The binder, a 64-residue minibinder with two helices, covered a helical surface of a DUF2884 family protein from Thermomonas. One part of that surface was nonpolar and rich in glycine, alanine and aliphatic side chains, and next to it ran a helix bearing several glutamates.

Target sequence: MIRLPHILLLTALPLAACSQPTPPPSAAAPTNAPRGLIAEQVDKALTQARKELRERNLSLNSELHIGDHTTARHAEARSLPKAEITPQGDLLIEGTPVPITPAQRQQLLDYRTQMIALAEAGMEIGLQGAEIAGDALKGALGAALGGEQAQQAFERRMEAKGQALETQARALCARLPALQARQQALAAALPAFRPYARITQADIDDCLSKQNGKSGAAVLSD

Starting binder: RSFRFKLDFSGKKITYKDFAKEFAESAEEFIEEADEEDFPEALAEFFAGFALNFLELYRRRRKQ

Predicted structure:
Amino acid sequence: MIRLPHILLLTALPLAACSQPTPPPSAAAPTNAPRGLIAEQVDKALTQARKELRERNLSLNSELHIGDHTTARHAEARSLPKAEITPQGDLLIEGTPVPITPAQRQQLLDYRTQMIALAEAGMEIGLQGAEIAGDALKGALGAALGGEQAQQAFERRMEAKGQALETQARALCARLPALQARQQALAAALPAFRPYARITQADIDDCLSKQNGKSGAAVLSD
Amino acid sequence: RSFRFKLDFSGKKITYKDFAKEFAESAEEFIEEADEEDFPEALAEFFAGFALNFLELYRRRRKQ
Repeated sequence: MIRLPHILLLTALPLAACSQPTPPPSAAAPTNAPRGLIAEQVDKALTQARKELRERNLSLNSELHIGDHTTARHAEARSLPKAEITPQGDLLIEGTPVPITPAQRQQLLDYRTQMIALAEAGMEIGLQGAEIAGDALKGALGAALGGEQAQQAFERRMEAKGQALETQARALCARLPALQARQQALAAALPAFRPYARITQADIDDCLSKQNGKSGAAVLSD
Repeated sequence: RSFRFKLDFSGKKITYKDFAKEFAESAEEFIEEADEEDFPEALAEFFAGFALNFLELYRRRRKQ
């Protein structure tokens, strides 16, 4: 089973591709991949990961990295029996469907939809990170070769990129209270789900405090 | 096997120029060491590390 951590692969690639320069004549780009090939791979990877996210089962054992903290609670989820939510809204425990009602199926589908939306928001943050990386390399070179104005412009540009990234990280954290509420409702409605309802108020508070001086990006990893 | 970009913020004020230099050096090492078969996963992990460290740098500079 390919795990949700592969979603991270897409967050780094597309922004780098989106920052490609206007195509000048390709210099004898060495035995390295041509510029167009990298952009094509990035686009294919993004398309494939979104497809996999929607078509594959959602793992309930995956780590949810909110900020720089991987809690013992997430490690404990890895020790639980394997659990998944299918695209059709079935809960599988060790591959076996749990008996559920239509109302429970809808709750499972709603939760799955919100978890996928969270993962896609995390991909967007990673994509922005790749764009910032490209800008930082080009800008640092320009600042080293330019005068004081070039250095100040670089600093302002990086500050603006940091502000934009923090805004997106804050928006990601803002999704957690609703997601926690759905976890709790699902745990109450479906006892088999209860061990996997592991988003705590401490997780939410930690994410929000990182908006005030710590990293706040959320990442799903196995 | 981890390809996550990491930067040490302990005890030192780091500028965006310093950060870009450290990133460039790490990127060169990443390109030399990453396997072709694992490259998409490794690339995503590398840039995820970049995003987290850049955000930390931004937050520290705002607190100064």

All structures and binding effects described here were computed, and none was measured experimentally.

## Mutant 1: Ile31

Binder Ile31, in helix 1, had no lasting target contact and was changed to Glu. The substitution was predicted to be neutral for binding relative to the starting design, which remained the current lead. The pose shifted, but Glu31 was no more engaged than Ile31, which probably explained the indifference to its charge.

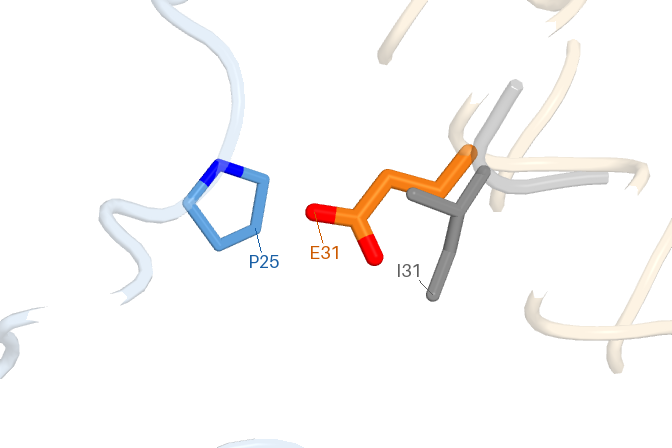
Binder Ile31 to Glu near target Pro25, with the old side chain gray, the new one orange and the target residue blue. The close-ups each come from a single predicted structure, whose polar contacts are dashed; the text goes by what most predictions agree on, which may be fewer bonds.

## Mutant 2: Glu41 and Tyr58

Helix 2 received Glu41 to Phe and Tyr58 to Arg. Glu41 had grazed target His6, while Tyr58 had lain against target Glu159, Gly162, Gln163 and Glu166. Computationally, this mutant bound less well than the current lead and was dropped.

In a shifted pose, Phe41 met a nonpolar target patch including Leu53 and Met115, and Arg58 formed salt bridges with Glu159 and Glu166. Binder Tyr16 lost its hydrogen bond to Glu159. The salt bridges may not have compensated for a flat ring covering a glycine, although neither substitution was tested alone.

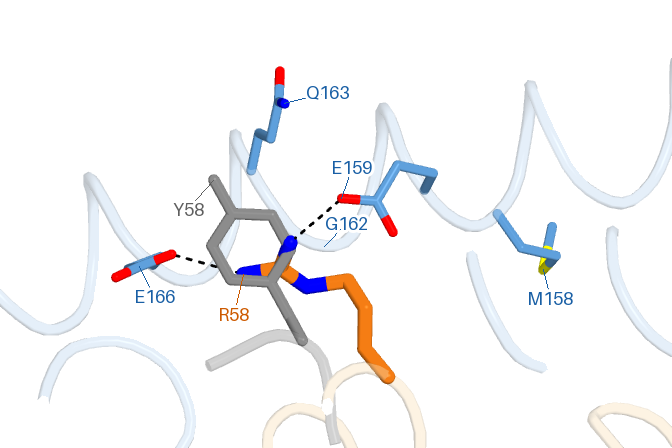
Binder Tyr58 to Arg, with target Glu159, Gly162, Gln163 and Glu166.

## Mutant 3: Ala27, Ile31 and Leu52

This mutant combined Ala27 to Leu and Ile31 to Glu in helix 1 with Leu52 to Asp in helix 2. Only Leu52 had held a steady contact, with target Ala217. Carrying all three, the binder was expected to attach more firmly, and it became the current lead.

Leu27 brushed target Ile38 and Leu137, Asp52 brushed target Gly67, and Glu31 stayed free. The pose moved, bringing binder Leu43 against target Gln41. The gain may have come from this reseating, since the new side chains touched so little.

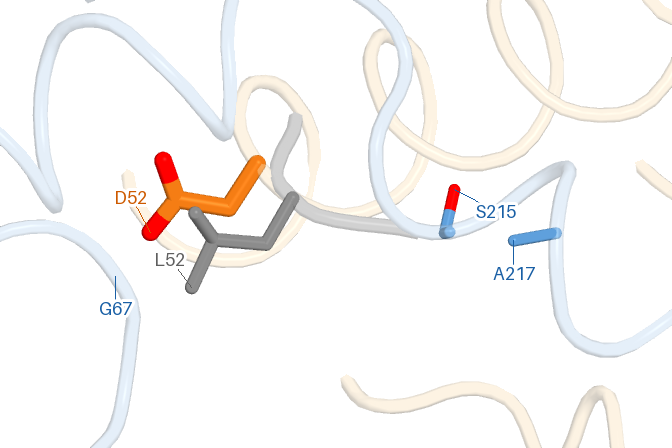
Binder Leu52 to Asp, with target Gly67, Ser215 and Ala217.

## Mutant 4: Arg4, Glu41 and Phe54

The substitutions were Arg4 to Ile in a loop, and Glu41 to Asp and Phe54 to Tyr in helix 2. Arg4 had rested on target Asp68, Glu41 had no steady partner, and Phe54 had sat among target Ile132, Met158, Lys161 and Gly162. The modelled effect on binding was negative, so none was kept.

Ile4 and Asp41 made no lasting contact. In an altered pose, Tyr54 kept the ring's neighbours, added target Leu165 and hydrogen-bonded to the backbone of Met158 and Gly162. Burying a hydroxyl may have cost more than those bonds returned, or losing Arg4 may have mattered.

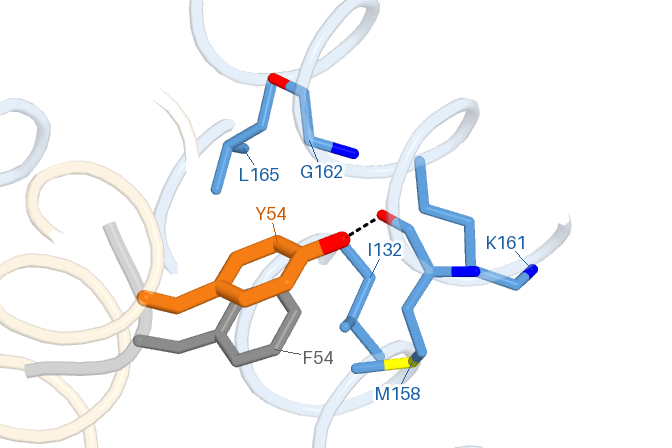
Binder Phe54 to Tyr, with target Ile132, Met158, Lys161, Gly162 and Leu165.

## Mutant 5: Glu25

Binder Glu25, in helix 1 and without a steady target partner, was changed to Arg. The substitution was predicted to be neutral for binding relative to the current lead and was not retained. Arg25 found no partner either, consistent with a charge reversal outside the interface.

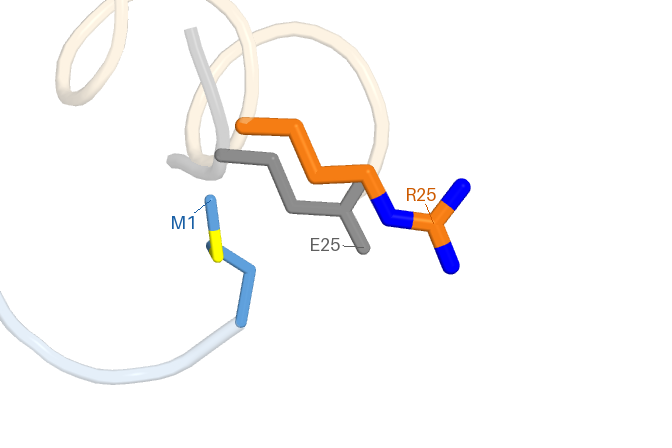
Binder Glu25 to Arg, with target Met1.

## Mutant 6: Tyr16 and Phe47

Tyr16 to Arg in helix 1 was paired with Phe47 to Trp in helix 2. Tyr16 had nestled against target Phe154, Glu155, Met158 and Glu159, hydrogen-bonding to the last. Phe47 had covered target Ile38, Val42, Ala130 and Ala133. Computationally, the mutant bound far less favorably than the current lead and was set aside.

It could not be placed reliably on the target. Arginine may have been a poor stand-in for an aromatic ring, and tryptophan may have been too bulky.

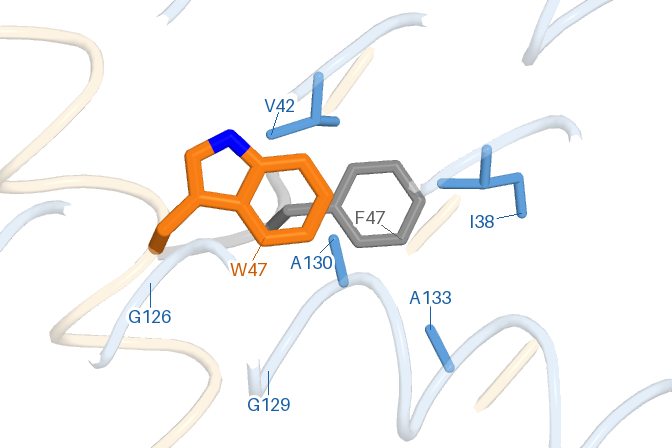
Binder Phe47 to Trp, with target Ile38, Val42, Ala130 and Ala133.

## Mutant 7: Tyr16, Phe47 and Arg59

Tyr16 to Val and Phe47 to Met replaced the same interface rings, alongside Arg59 to Ala in helix 2. Arg59 had formed a salt bridge with target Glu166 and hydrogen bonds to target Gln211 and the Lys210 backbone. With these substitutions, the binder was expected to attach much less firmly, and the current lead stood.

No dependable pose emerged. Removing both rings and a charge pair plausibly stripped away too much, but their shares could not be separated.

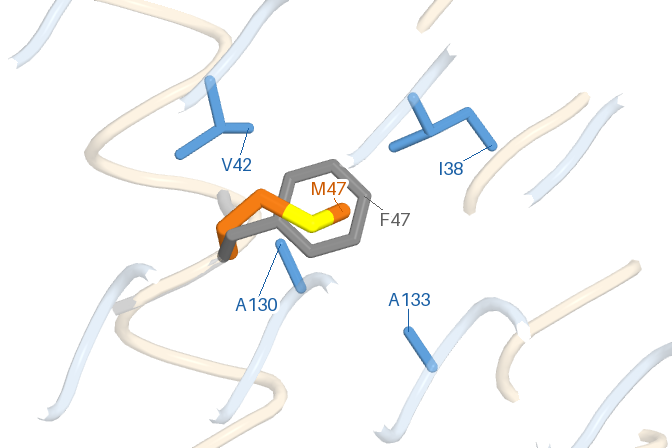
Binder Phe47 to Met, laid onto the current lead's pose, with target Ile38, Val42, Ala130 and Ala133.

## Mutant 8: Phe47 and Tyr58

Binder Phe47, on the target's nonpolar patch, was changed to Pro, and Tyr58, over target Gly162, to Phe. The predicted effect on binding was strongly negative, and both were discarded.

The binder's placement was too uncertain to assign contacts. Proline lacks a backbone amide hydrogen and could have distorted helix 2, though loss of the Tyr58 hydroxyl may also have contributed.

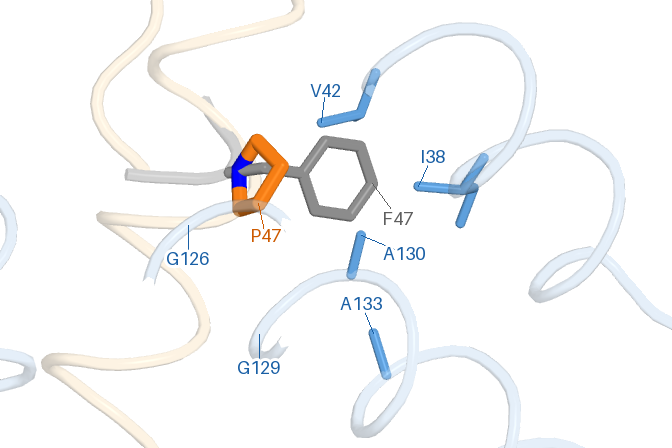
Binder Phe47 to Pro, with target Ile38, Val42, Ala130 and Ala133.

## Mutant 9: Lys63

Binder Lys63, at the end of helix 2, had leaned on target Gly213 and was changed to Ser. Modelling suggested that this was neutral for binding, so the current lead was unchanged.

Ser63 lost the contact, while a shift let binder Asp52 and Arg59 hydrogen-bond to the target backbone at Ser215 and Gly213, respectively. These peripheral changes may have balanced out.

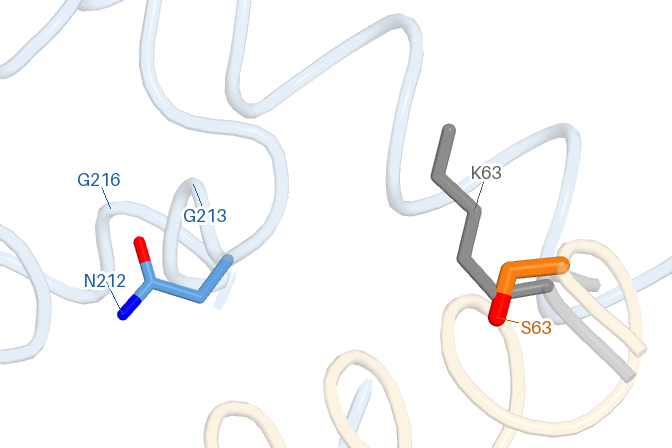
Binder Lys63 to Ser, with target Asn212, Gly213 and Gly216.

## Mutant 10: Glu41 and Glu45

Glu41 to Trp and Glu45 to Val altered helix 2 positions that had no steady target contact. Computationally, the mutant bound comparably to the current lead and did not replace it. The pose moved, but Trp41 only skimmed target Ala49 and Val45 stayed free, so the added nonpolar surface apparently found little to cover.

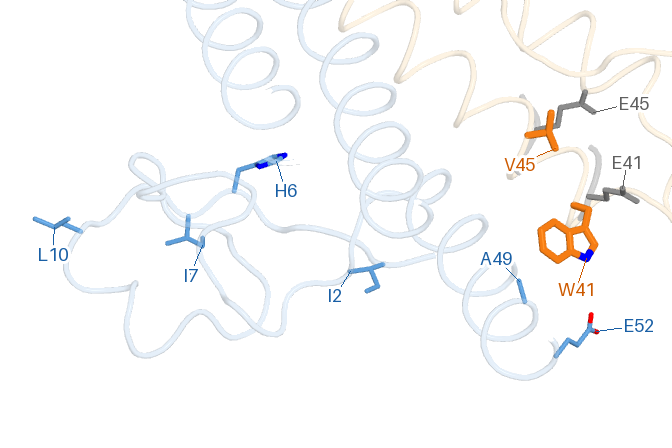
Binder Glu41 to Trp and Glu45 to Val, with target His6, Leu10, Ala49 and Glu52.

## Mutant 11: Ala34 and Phe50

Ala34 to Val, at a loop position free of the target, accompanied Phe50 to Ile in helix 2. Phe50 had lain across target Gly129, Ile132 and Ala133. Carrying both, the binder was predicted to attach more firmly and became the current lead.

Val34 stayed free, and Ile50 kept Gly129 and Ala133. In the shifted pose, binder Phe19 reached target Ala133 and Ala136 and binder Ala51 reached target Ile125, while Phe47 left Ala133. A smaller residue at 50 may have let its neighbours settle closer, though a role for Val34 could not be excluded.

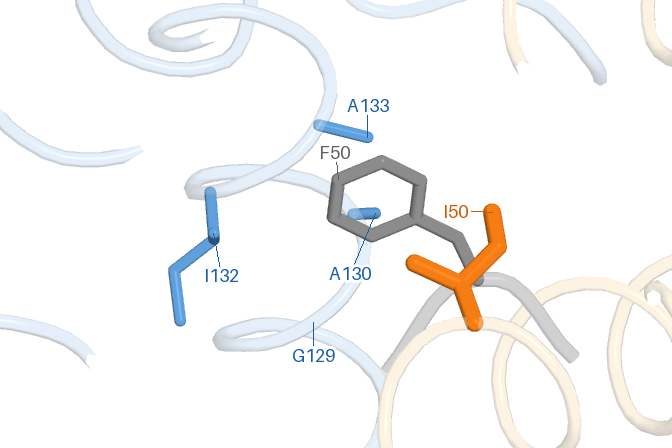
Binder Phe50 to Ile, with target Gly129, Ala130, Ile132 and Ala133.

## Mutant 12: Phe19, Phe23 and Phe47

Phe19 to Val and Phe23 to Val in helix 1 were combined with Phe47 to Leu. On the target, Phe19 had touched Ala133 and Ala136, Phe23 had touched Ala133, and Phe47 had covered Gly126 and Ala130. The computed effect on binding was sharply negative, and the mutant was dropped.

Val19 lost contact, Val23 kept Ala133, and Leu47 met target Val42, Gly126 and Ala130. Binder Arg62 lost its salt bridge to target Glu166. The smaller side chains together probably covered this shallow surface less fully.

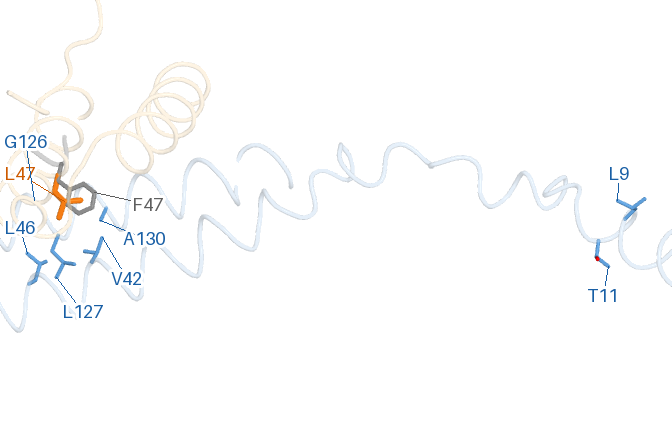
Binder Phe47 to Leu, with target Val42, Gly126, Leu127 and Ala130.

## Mutant 13: Glu25

Glu25 to Arg was repeated on the current lead, where Glu25 still lacked a steady target contact. This time it was predicted to be beneficial for binding and was carried forward.

Arg25 remained unengaged, while binder Phe39 gained target Ala45 and Ile50 lost target Ala133. These contacts did not clearly explain the gain, and the contrast with mutant 5 suggested a dependence on the surrounding sequence.

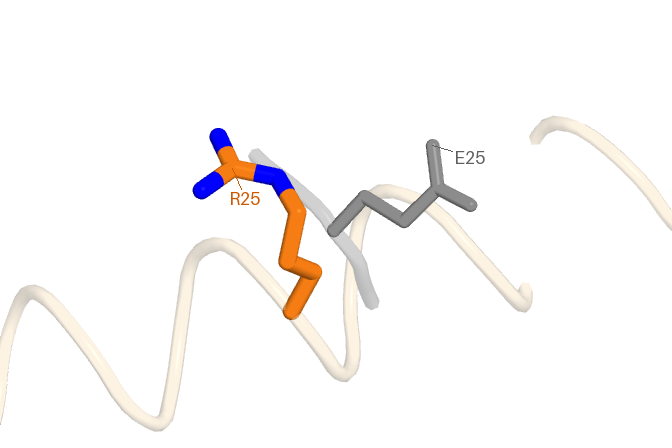
Binder Glu25 to Arg, with no target residue close enough to be drawn.

## Mutant 14: Ala51

Binder Ala51, in helix 2 against target Ile125, was changed to Asn. Computationally, the mutant bound far worse than the current lead and was rejected.

Asn51 hydrogen-bonded to the backbone of target Gly129, and the pose shifted. Ile50 regained target Ala133, but binder Ala24, Phe39 and Phe47 lost target Leu137, Ala45 and Gly126, respectively. A larger, polar side chain probably disrupted a close nonpolar fit.

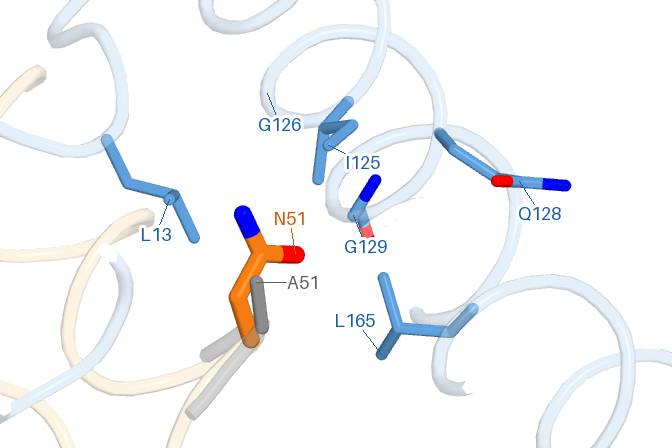
Binder Ala51 to Asn, with target Ile125, Gly126, Gly129 and Leu165.

## Mutant 15: Glu45 and Arg59

Helix 2 received Glu45 to His and Arg59 to Asn. Glu45 had been free, and Arg59 had paired with target Glu166. The binder was expected to attach about as firmly as the current lead, which was retained.

In a shifted pose, Asn59 only grazed target Glu166 and Gly213, while His45 met target Val219 and binder Glu31 reached target Pro5 and His6. The new contacts may have offset the lost salt bridge.

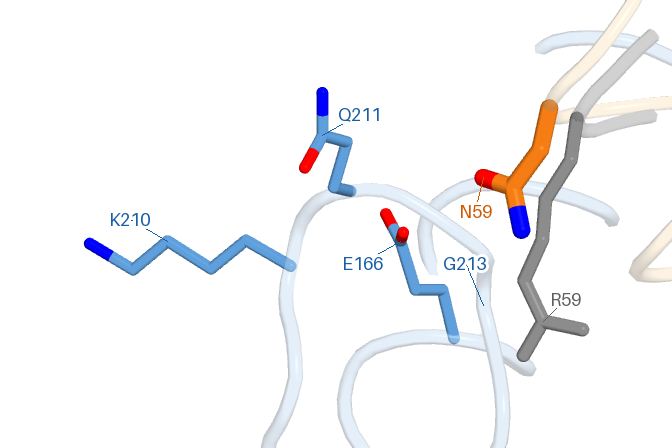
Binder Arg59 to Asn, with target Glu166, Lys210, Gln211 and Gly213.

## The resulting design

The best design, mutant 13, carried Glu25 to Arg, Ala27 to Leu, Ile31 to Glu, Ala34 to Val, Phe50 to Ile and Leu52 to Asp. It was predicted to bind far better than the start, with a confidently modelled interface.

Final binder: RSFRFKLDFSGKKITYKDFAKEFARSLEEFEEEVDEEDFPEALAEFFAGIADNFLELYRRRRKQ

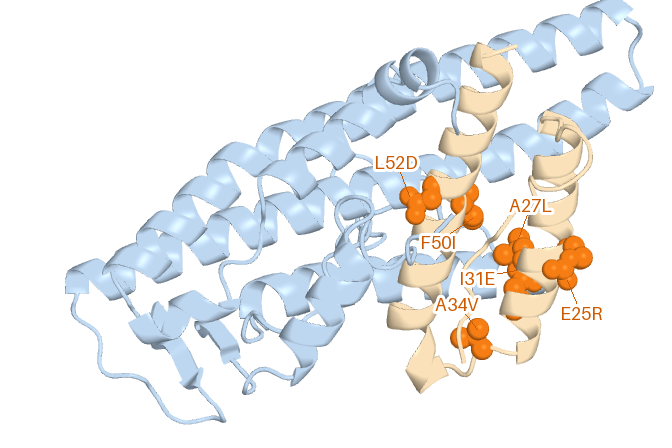
The final complex, with the target pale blue, the binder pale orange and side chains that differ from the start as orange spheres.

The predictions favored aromatic binder residues at the core: Phe19, Phe23 and Phe47 over the target's nonpolar stretch from Gly126 to Leu137, and Tyr16, Phe54 and Tyr58 around target Met158 and Gly162. Compact nonpolar Ile50 and Ala51 suited the close approach to target Gly129 and Ile125. Binder Arg59, Arg61 and Arg62 complemented the target's row of Glu155, Glu159 and Glu166, although Arg59 appeared replaceable in one combination.

The predictions disfavored a larger polar residue at binder position 51 and every mutant that replaced Tyr16, Phe19, Phe23, Phe47, Phe54 or Tyr58, though those rings were never changed singly. They generally favored preserving close nonpolar packing over trading it for extra hydrogen bonds or salt bridges.